Biochemist: This site on RsfS, the ribosomal silencing factor from Bacilli, mixes exposed aromatic and aliphatic side chains with charged ones. How does a nanobody cover the greasy parts while satisfying the charges?

The target sequence is: MTTALDVNTVLETAVKAIDGKKANNIVALDMRNVSLMADYFVIADAASNRQVQAIVTEVKDKVQAAGGEVKLIEGFQSADWVLVDLGDVIVHVFSTEQRDFYNLERLWHDAPYVDLTTLLIAD

The starting nanobody is: EVQLVESGGGLVQPGGSLTLSCAASGFTFSDYIMAWYRQAPGKKRELVAYIPPPGVKLYMKSVKGRFTISRDNAKNSVYLQMNSLRAEDTAVYYCAAVGHRGGLDYWGQGTLVTVSS

A model of the two together, with the target as the first chain:
């Protein structure tokens, strides 16, 4: 990919894919002033490892269909904590127990939350 | 009596390699995200890489492809392989154990890496 898809489009595509698979507790962190690792983190969990895998697959498929690049998927087989590297957006999908245990958001407590209300399907 | 002891720092030429090691004791190592941070003079401490017990790894963009974090849960150790070193990698490198729910964060004392011609 010689031309990067707009990071906001990547973020929106990933969040919509995760929400479409009914993930729990979807949040996005604005990392731009906190860390040199990425512009955004997206964090979600699901009740089963199969649902985690389904969410990750949907993120990959939807991002690729939008013209984005999926650089790396790590942890997919065990699906306790899967990392999807989309370049400037990093997606973290956990089983619920593993999200609660690691409490990853505490590490990034200085990062503002991104307002997702326009992207998420209201319950 | 928690200890994180870094080793492997030193002076190296640009383009060279170093392996940093961190030996941990006094806590349940297999429960912790382990990380390497660095702090250059006059700069804020920054996260370089981290590795939770399942082995998922994340790197800062400037070191991706050059640095590799790994852990050995049987030896309570975490490593940072640093290749293709550059002057901007000069810093004190700290091993850290990142607290999970109900845990505390732990820090090593640091090991100096100097990359200079």
């Amino acid at each position: 990919m010689t031309t990067a898809l707009d990071v906001n489009t990547v973020l929106e595509t990933a969040v919509k894919a995760i929400d479409g698979k009914k993930a729990n507790n979807i949040v996005a962190l604005d990392m731009r002033n906190v860390s040199l690792m990425a512009d955004y983190f997206v964090i979600a969990d699901a009740a089963s490892n199969r649902q985690v895998q389904a969410i990750v697959t949907e993120v990959k498929d939807k991002v690729q269909a939008a013209g984005g690049e999926v650089k790396l998927i790590e942890g997919f087989q065990s699906a306790d904590w899967v990392l999807v590297d989309l370049g400037d957006v990093i997606v973290h999908v956990f089983s619920t127990e593993q999200r609660d245990f690691y409490n990853l958001e505490r590490l990034w407590h200085d990062a503002p939350y991104v307002d997702l209300t326009t992207l998420l399907i209201a319950d | 009596e928690v200890q994180l002891v870094e080793s492997g720092g030193g002076l190296v030429q640009p383009g060279g390699s170093l392996t940093l090691s961190c030996a941990a004791s006094g806590f349940t190592f297999s429960d912790y995200i382990m990380a390497w941070y660095r702090q250059a003079p006059g700069k804020k401490r920054e996260l370089v890489a981290y590795i939770p017990p399942p082995g998922v790894k994340l790197y800062m963009k400037s070191v991706k492809g050059r640095f590799t974090i790994s852990r050995d849960n049987a030896k309570n150790s975490v490593y940072l392989q640093m290749n293709s070193l550059r002057a901007e990698d000069t810093a004190v490198y700290y091993c850290a154990a990142v607290g999970h729910r109900g845990g505390l964060d732990y820090w090593g004392q640091g090991t100096l890496v100097t990359v200079s011609s």

Structural biologist: All structures and binding effects here are computed predictions, not laboratory measurements. Numbering is sequential along each chain, with no antibody scheme. Mutations are in the binder, and each variant is compared with the parent, the best design so far.

Biochemist: Is P52->A expected to keep, gain or lose binding?

Structural biologist: Likely to gain, so it becomes the parent. In CDR2, alanine rests against target W81 just as proline does. Removing the ring may relax the backbone, but the contacts don't explain the gain.

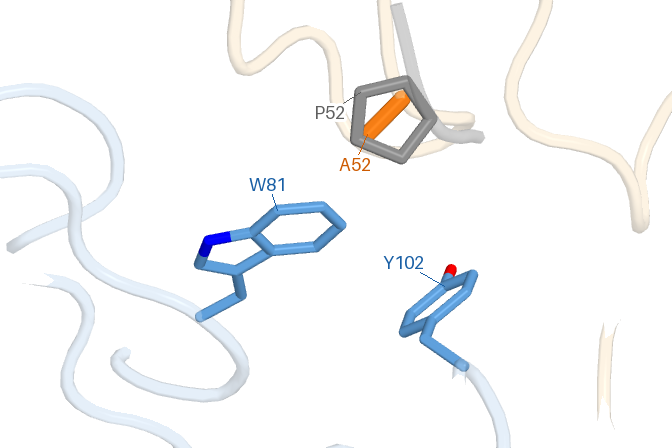
P52->A beside target W81 and Y102, with the old side chain gray, the new one orange and target residues blue. Dashes in these pictures mark polar contacts in a single prediction; the text follows the consensus of the predictions, so the two can differ.

Biochemist: Does R101->Q favour binding or disfavour it?

Structural biologist: Neither, by prediction, and the parent stays. This CDR3 residue loses its hydrogen bond to the target D100 backbone but keeps its main-chain bond with target F101, which needs no particular side chain.

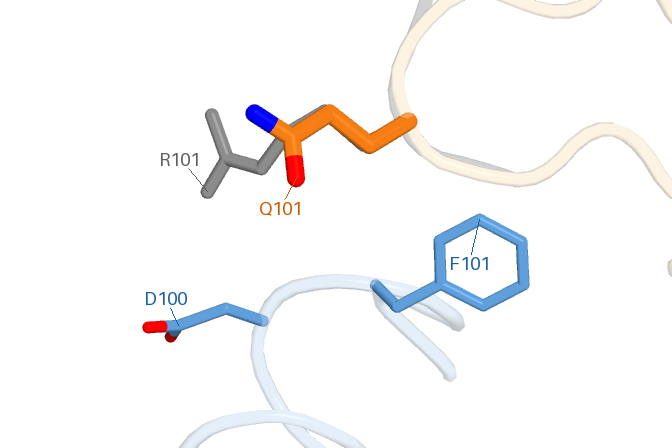
R101->Q beside target D100 and F101.

Biochemist: Is the effect of V56->Y + H100->A on affinity positive, negative or null?

Structural biologist: Strongly negative, as modelled. Tyrosine in CDR2 touches target E74 and L83 but loses valine's contact with W81, while alanine in CDR3 only grazes target F101 and R106. The binder shifts, breaking its K57 backbone bond to target E74. Either mutation could be responsible.

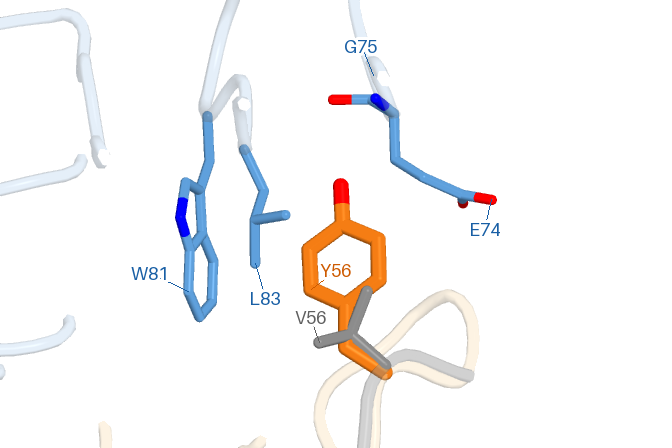
V56->Y near target E74, W81 and L83, with the old binder laid onto the new pose.

Biochemist: Suppose I claim H100->R binds better than the parent. Do you agree?

Structural biologist: I disagree; it is predicted to bind worse. Arginine still lies against target F101 and adds a backbone hydrogen bond to target R106, but binder G99 loses its own bond there. Other new hydrogen bonds along CDR3 apparently don't compensate.

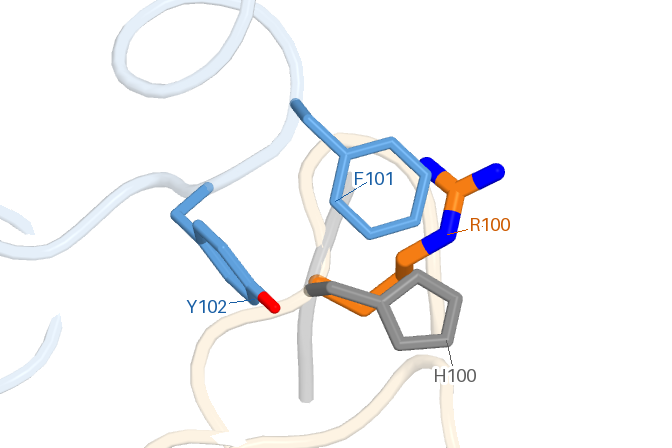
H100->R beside target F101 and Y102.

Biochemist: Could you say whether H100->P is favourable?

Structural biologist: Yes, it is predicted to be, and it is carried forward. Proline keeps histidine's contact with target F101. Its ring suits an aromatic neighbour and may hold CDR3 in a useful shape.

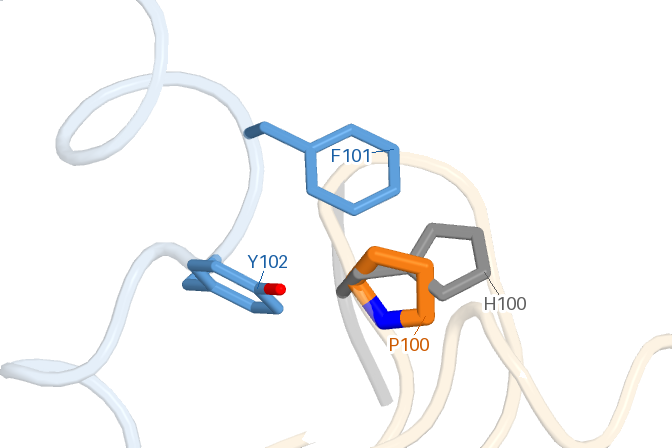
H100->P beside target F101 and Y102.

Biochemist: Should A52->T + L58->N keep, gain or lose binding?

Structural biologist: A large loss is expected. Threonine still meets target W81. Binder L58, also in CDR2, sits among target M37, F41, L83 and I90, whereas asparagine reaches only M37 and L83. Burying an amide there is plausibly costly, though threonine may contribute.

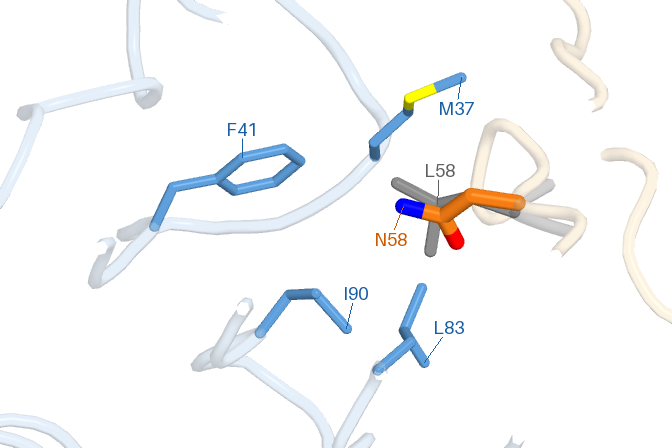
L58->N among target M37, F41, L83 and I90.

Biochemist: Does K57->R help binding or hinder it?

Structural biologist: Neither, the prediction suggests, so lysine stays. Both cations make a salt bridge from CDR2 to target E74, and the backbone hydrogen bond persists.

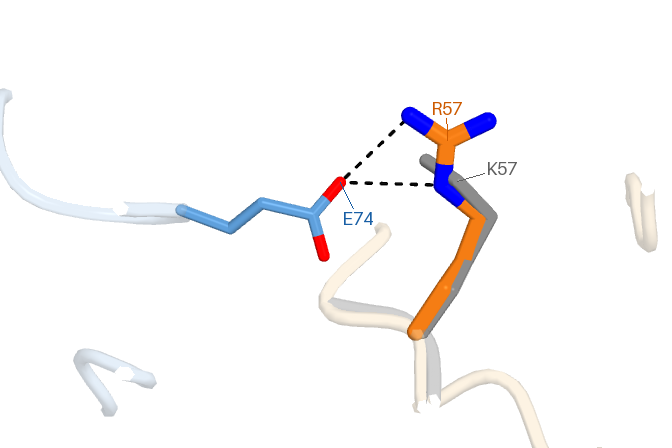
K57->R beside target E74.

Biochemist: Is R101->K positive, negative or null for affinity?

Structural biologist: Null, as computed, and the parent stands. Lysine trades the hydrogen bond to the target D100 backbone for a salt bridge with that residue. The main-chain bond with target F101 again survives.

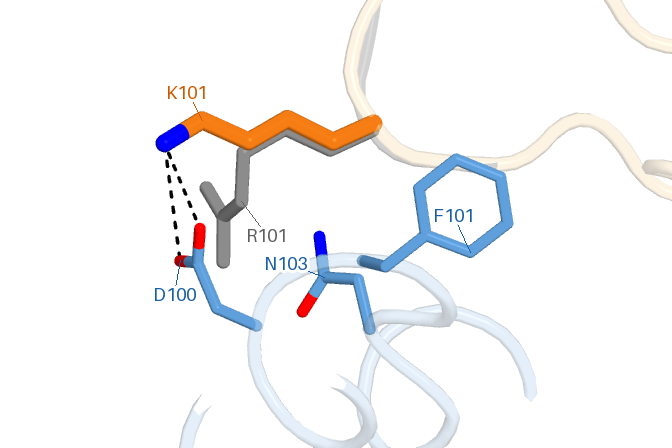
R101->K near target D100, F101 and N103.

Biochemist: Claim: V56->D + Y59->F improves on the parent. Agree or disagree?

Structural biologist: Disagree; predicted binding is far worse, and the binder cannot be placed reliably. In the parent, V56 touches target E74, W81 and L83, while binder Y59 only brushes target M37. A carboxylate beside an acid and hydrophobic groups seems the likelier problem, but that is inference.

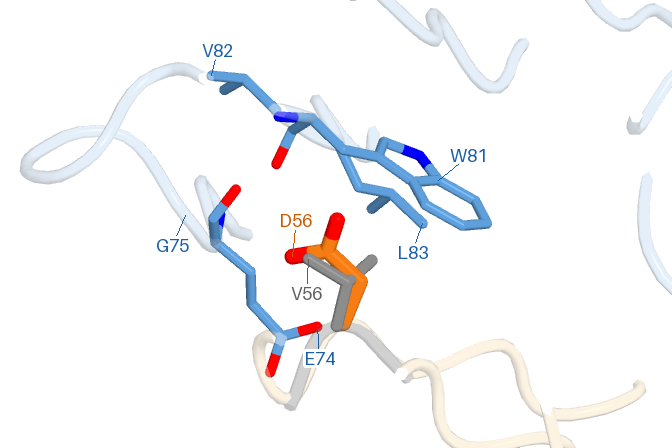
V56->D near target E74, W81 and L83, with the variant laid onto the parent's pose.

Biochemist: Would A52->V + V98->D keep, gain or lose binding?

Structural biologist: It is expected to lose a great deal. Valine at 52 keeps the contact with target W81. In CDR3, aspartate gives up the nonpolar contact with target L107 and pairs with target R106, which loses its bridge to binder D105. That looks a poor trade, although neither mutation is isolated.

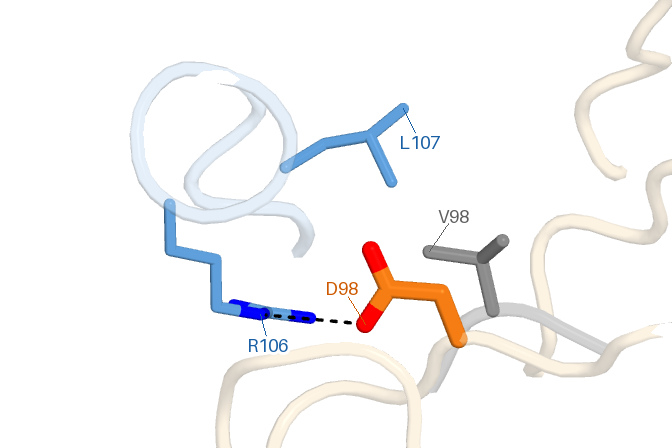
V98->D beside target R106 and L107.

Biochemist: Does L58->V + G103->A favour binding or disfavour it?

Structural biologist: It favours predicted binding, and both mutations join the parent. Valine keeps target M37 and L83 but lets go of F41 and I90, while position 103 in CDR3 makes no lasting contact either way. Binder Y50 leaves target W81 for L104 and a hydrogen bond to H92. That bond also appears with A52->T + L58->N, so it cannot guarantee a gain, and the credit belongs to the pair.

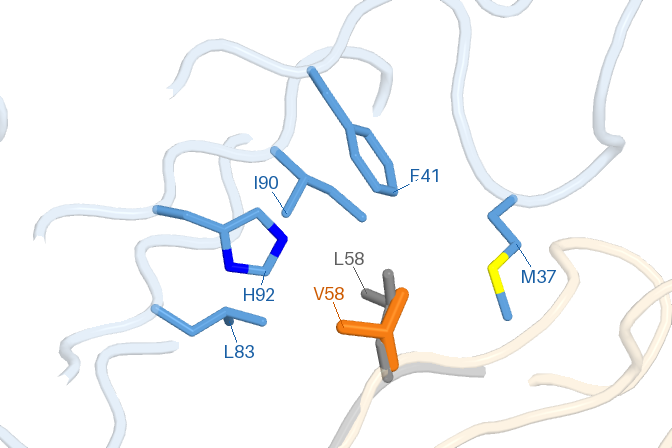
L58->V among target M37, F41, L83, I90 and H92.

Biochemist: Is the effect of V56->L + Y59->F positive, negative or null?

Structural biologist: Null in the prediction, so neither is kept. Leucine holds target E74 and W81 while losing L83, and phenylalanine, like tyrosine, hardly reaches target M37. Staying aliphatic at 56 may be what makes this tolerable.

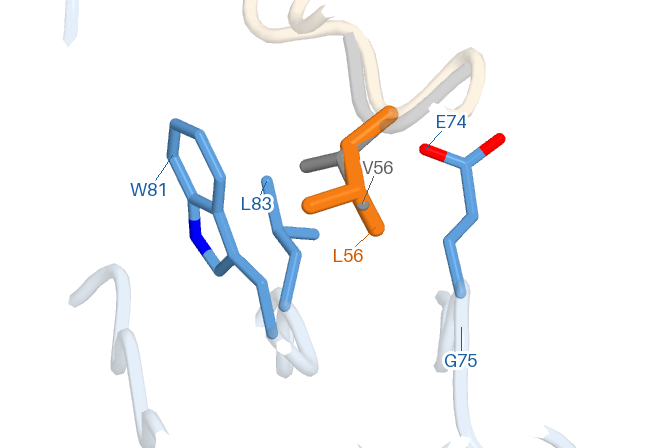
V56->L near target E74, W81 and L83.

Biochemist: Say I claim D31->I + Y50->I beats the parent. Agreed?

Structural biologist: No, modelled binding is about equal, and the parent stays. Position 31 in CDR1 touches target F101 either way. At 50 in CDR2, isoleucine loses target W108 and the H92 hydrogen bond, and only skims M37 and L104. The contacts don't explain why this costs so little.

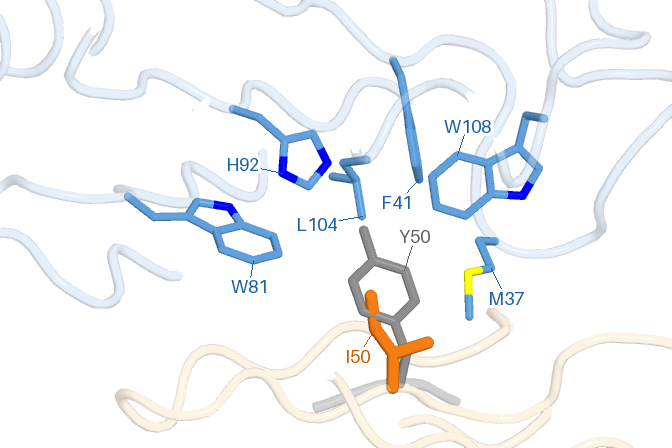
Y50->I near target M37, H92, L104 and W108.

Biochemist: Is K57->R + V98->I a favourable change?

Structural biologist: No, it is predicted to be very unfavourable. Arginine retains target E74 and isoleucine retains target L107, yet binder Y50 and G99 lose their hydrogen bonds to target H92 and R106. Since K57->R alone is neutral in an earlier parent, I suspect the extra bulk at 98.

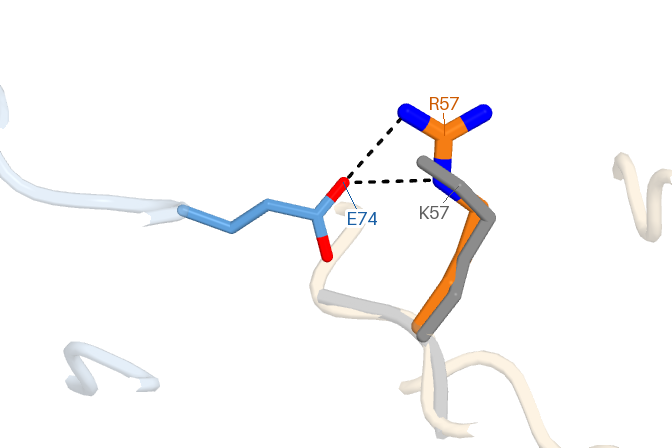
K57->R beside target E74.

Biochemist: Is V58->N + R101->Y likely to keep, gain or lose binding?

Structural biologist: The predicted loss is large. Asparagine keeps target L83 but loses M37. Tyrosine preserves the main-chain bond with target F101 but drops arginine's bonds to D100 and N103. Both changes may matter.

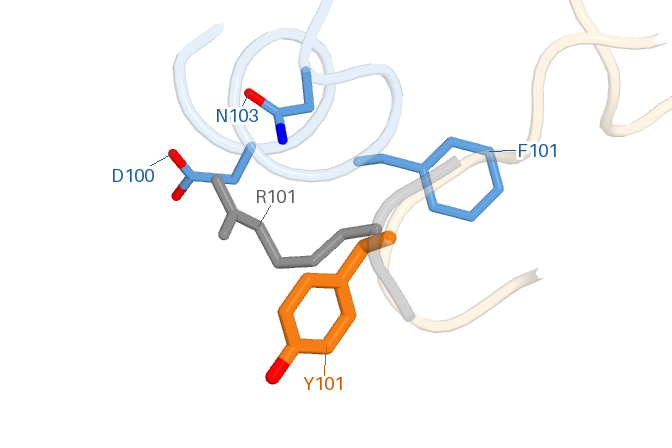
R101->Y near target D100, F101 and N103.

Biochemist: Does Y50->D + V56->I favour binding or disfavour it?

Structural biologist: It disfavours binding, as modelled. Isoleucine keeps valine's contacts with target E74, W81 and L83. Aspartate loses target H92, L104 and W108 and scarcely meets M37, so a charge in these largely nonpolar surroundings is the probable cost.

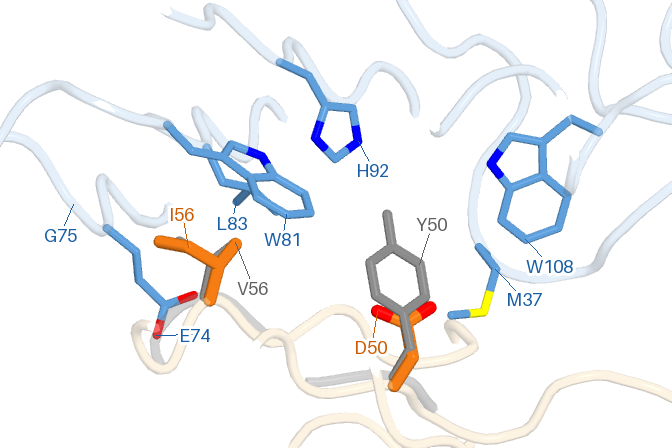
Y50->D + V56->I near target M37, E74, W81, L83, H92 and W108.

Biochemist: Which design comes out best?

Structural biologist: The one carrying P52->A + L58->V + H100->P + G103->A. It is predicted to bind far better than the start, with a confidently modelled interface.

Its sequence is: EVQLVESGGGLVQPGGSLTLSCAASGFTFSDYIMAWYRQAPGKKRELVAYIAPPGVKVYMKSVKGRFTISRDNAKNSVYLQMNSLRAEDTAVYYCAAVGPRGALDYWGQGTLVTVSS

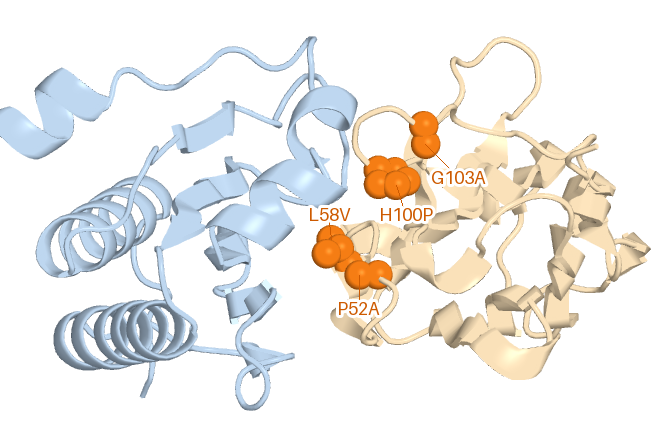
The final complex, with the target pale blue, the binder pale orange and side chains that differ from the start as orange spheres.

Biochemist: So what does this target want from a binder?

Structural biologist: The predictions favour compact nonpolar side chains: alanine at 52 and valine at 56 against target W81, valine at 58 against target M37 and L83, valine at 98 against target L107, and proline at 100 against target F101. Around them, binder K57, K61, K64 and D105 pair with target E74, D39 and D88, D85, and R106, respectively, though only 57 is varied, and it accepts arginine. Position 101 bonds through its backbone and tolerates arginine, lysine or glutamine.

They disfavour arginine at 100, and variants with aspartate at 50, 56 or 98, asparagine at 58, tyrosine at 56, isoleucine at 98 or a branched residue at 52. Apart from arginine at 100, those warnings come from paired mutations, so individual blame remains uncertain.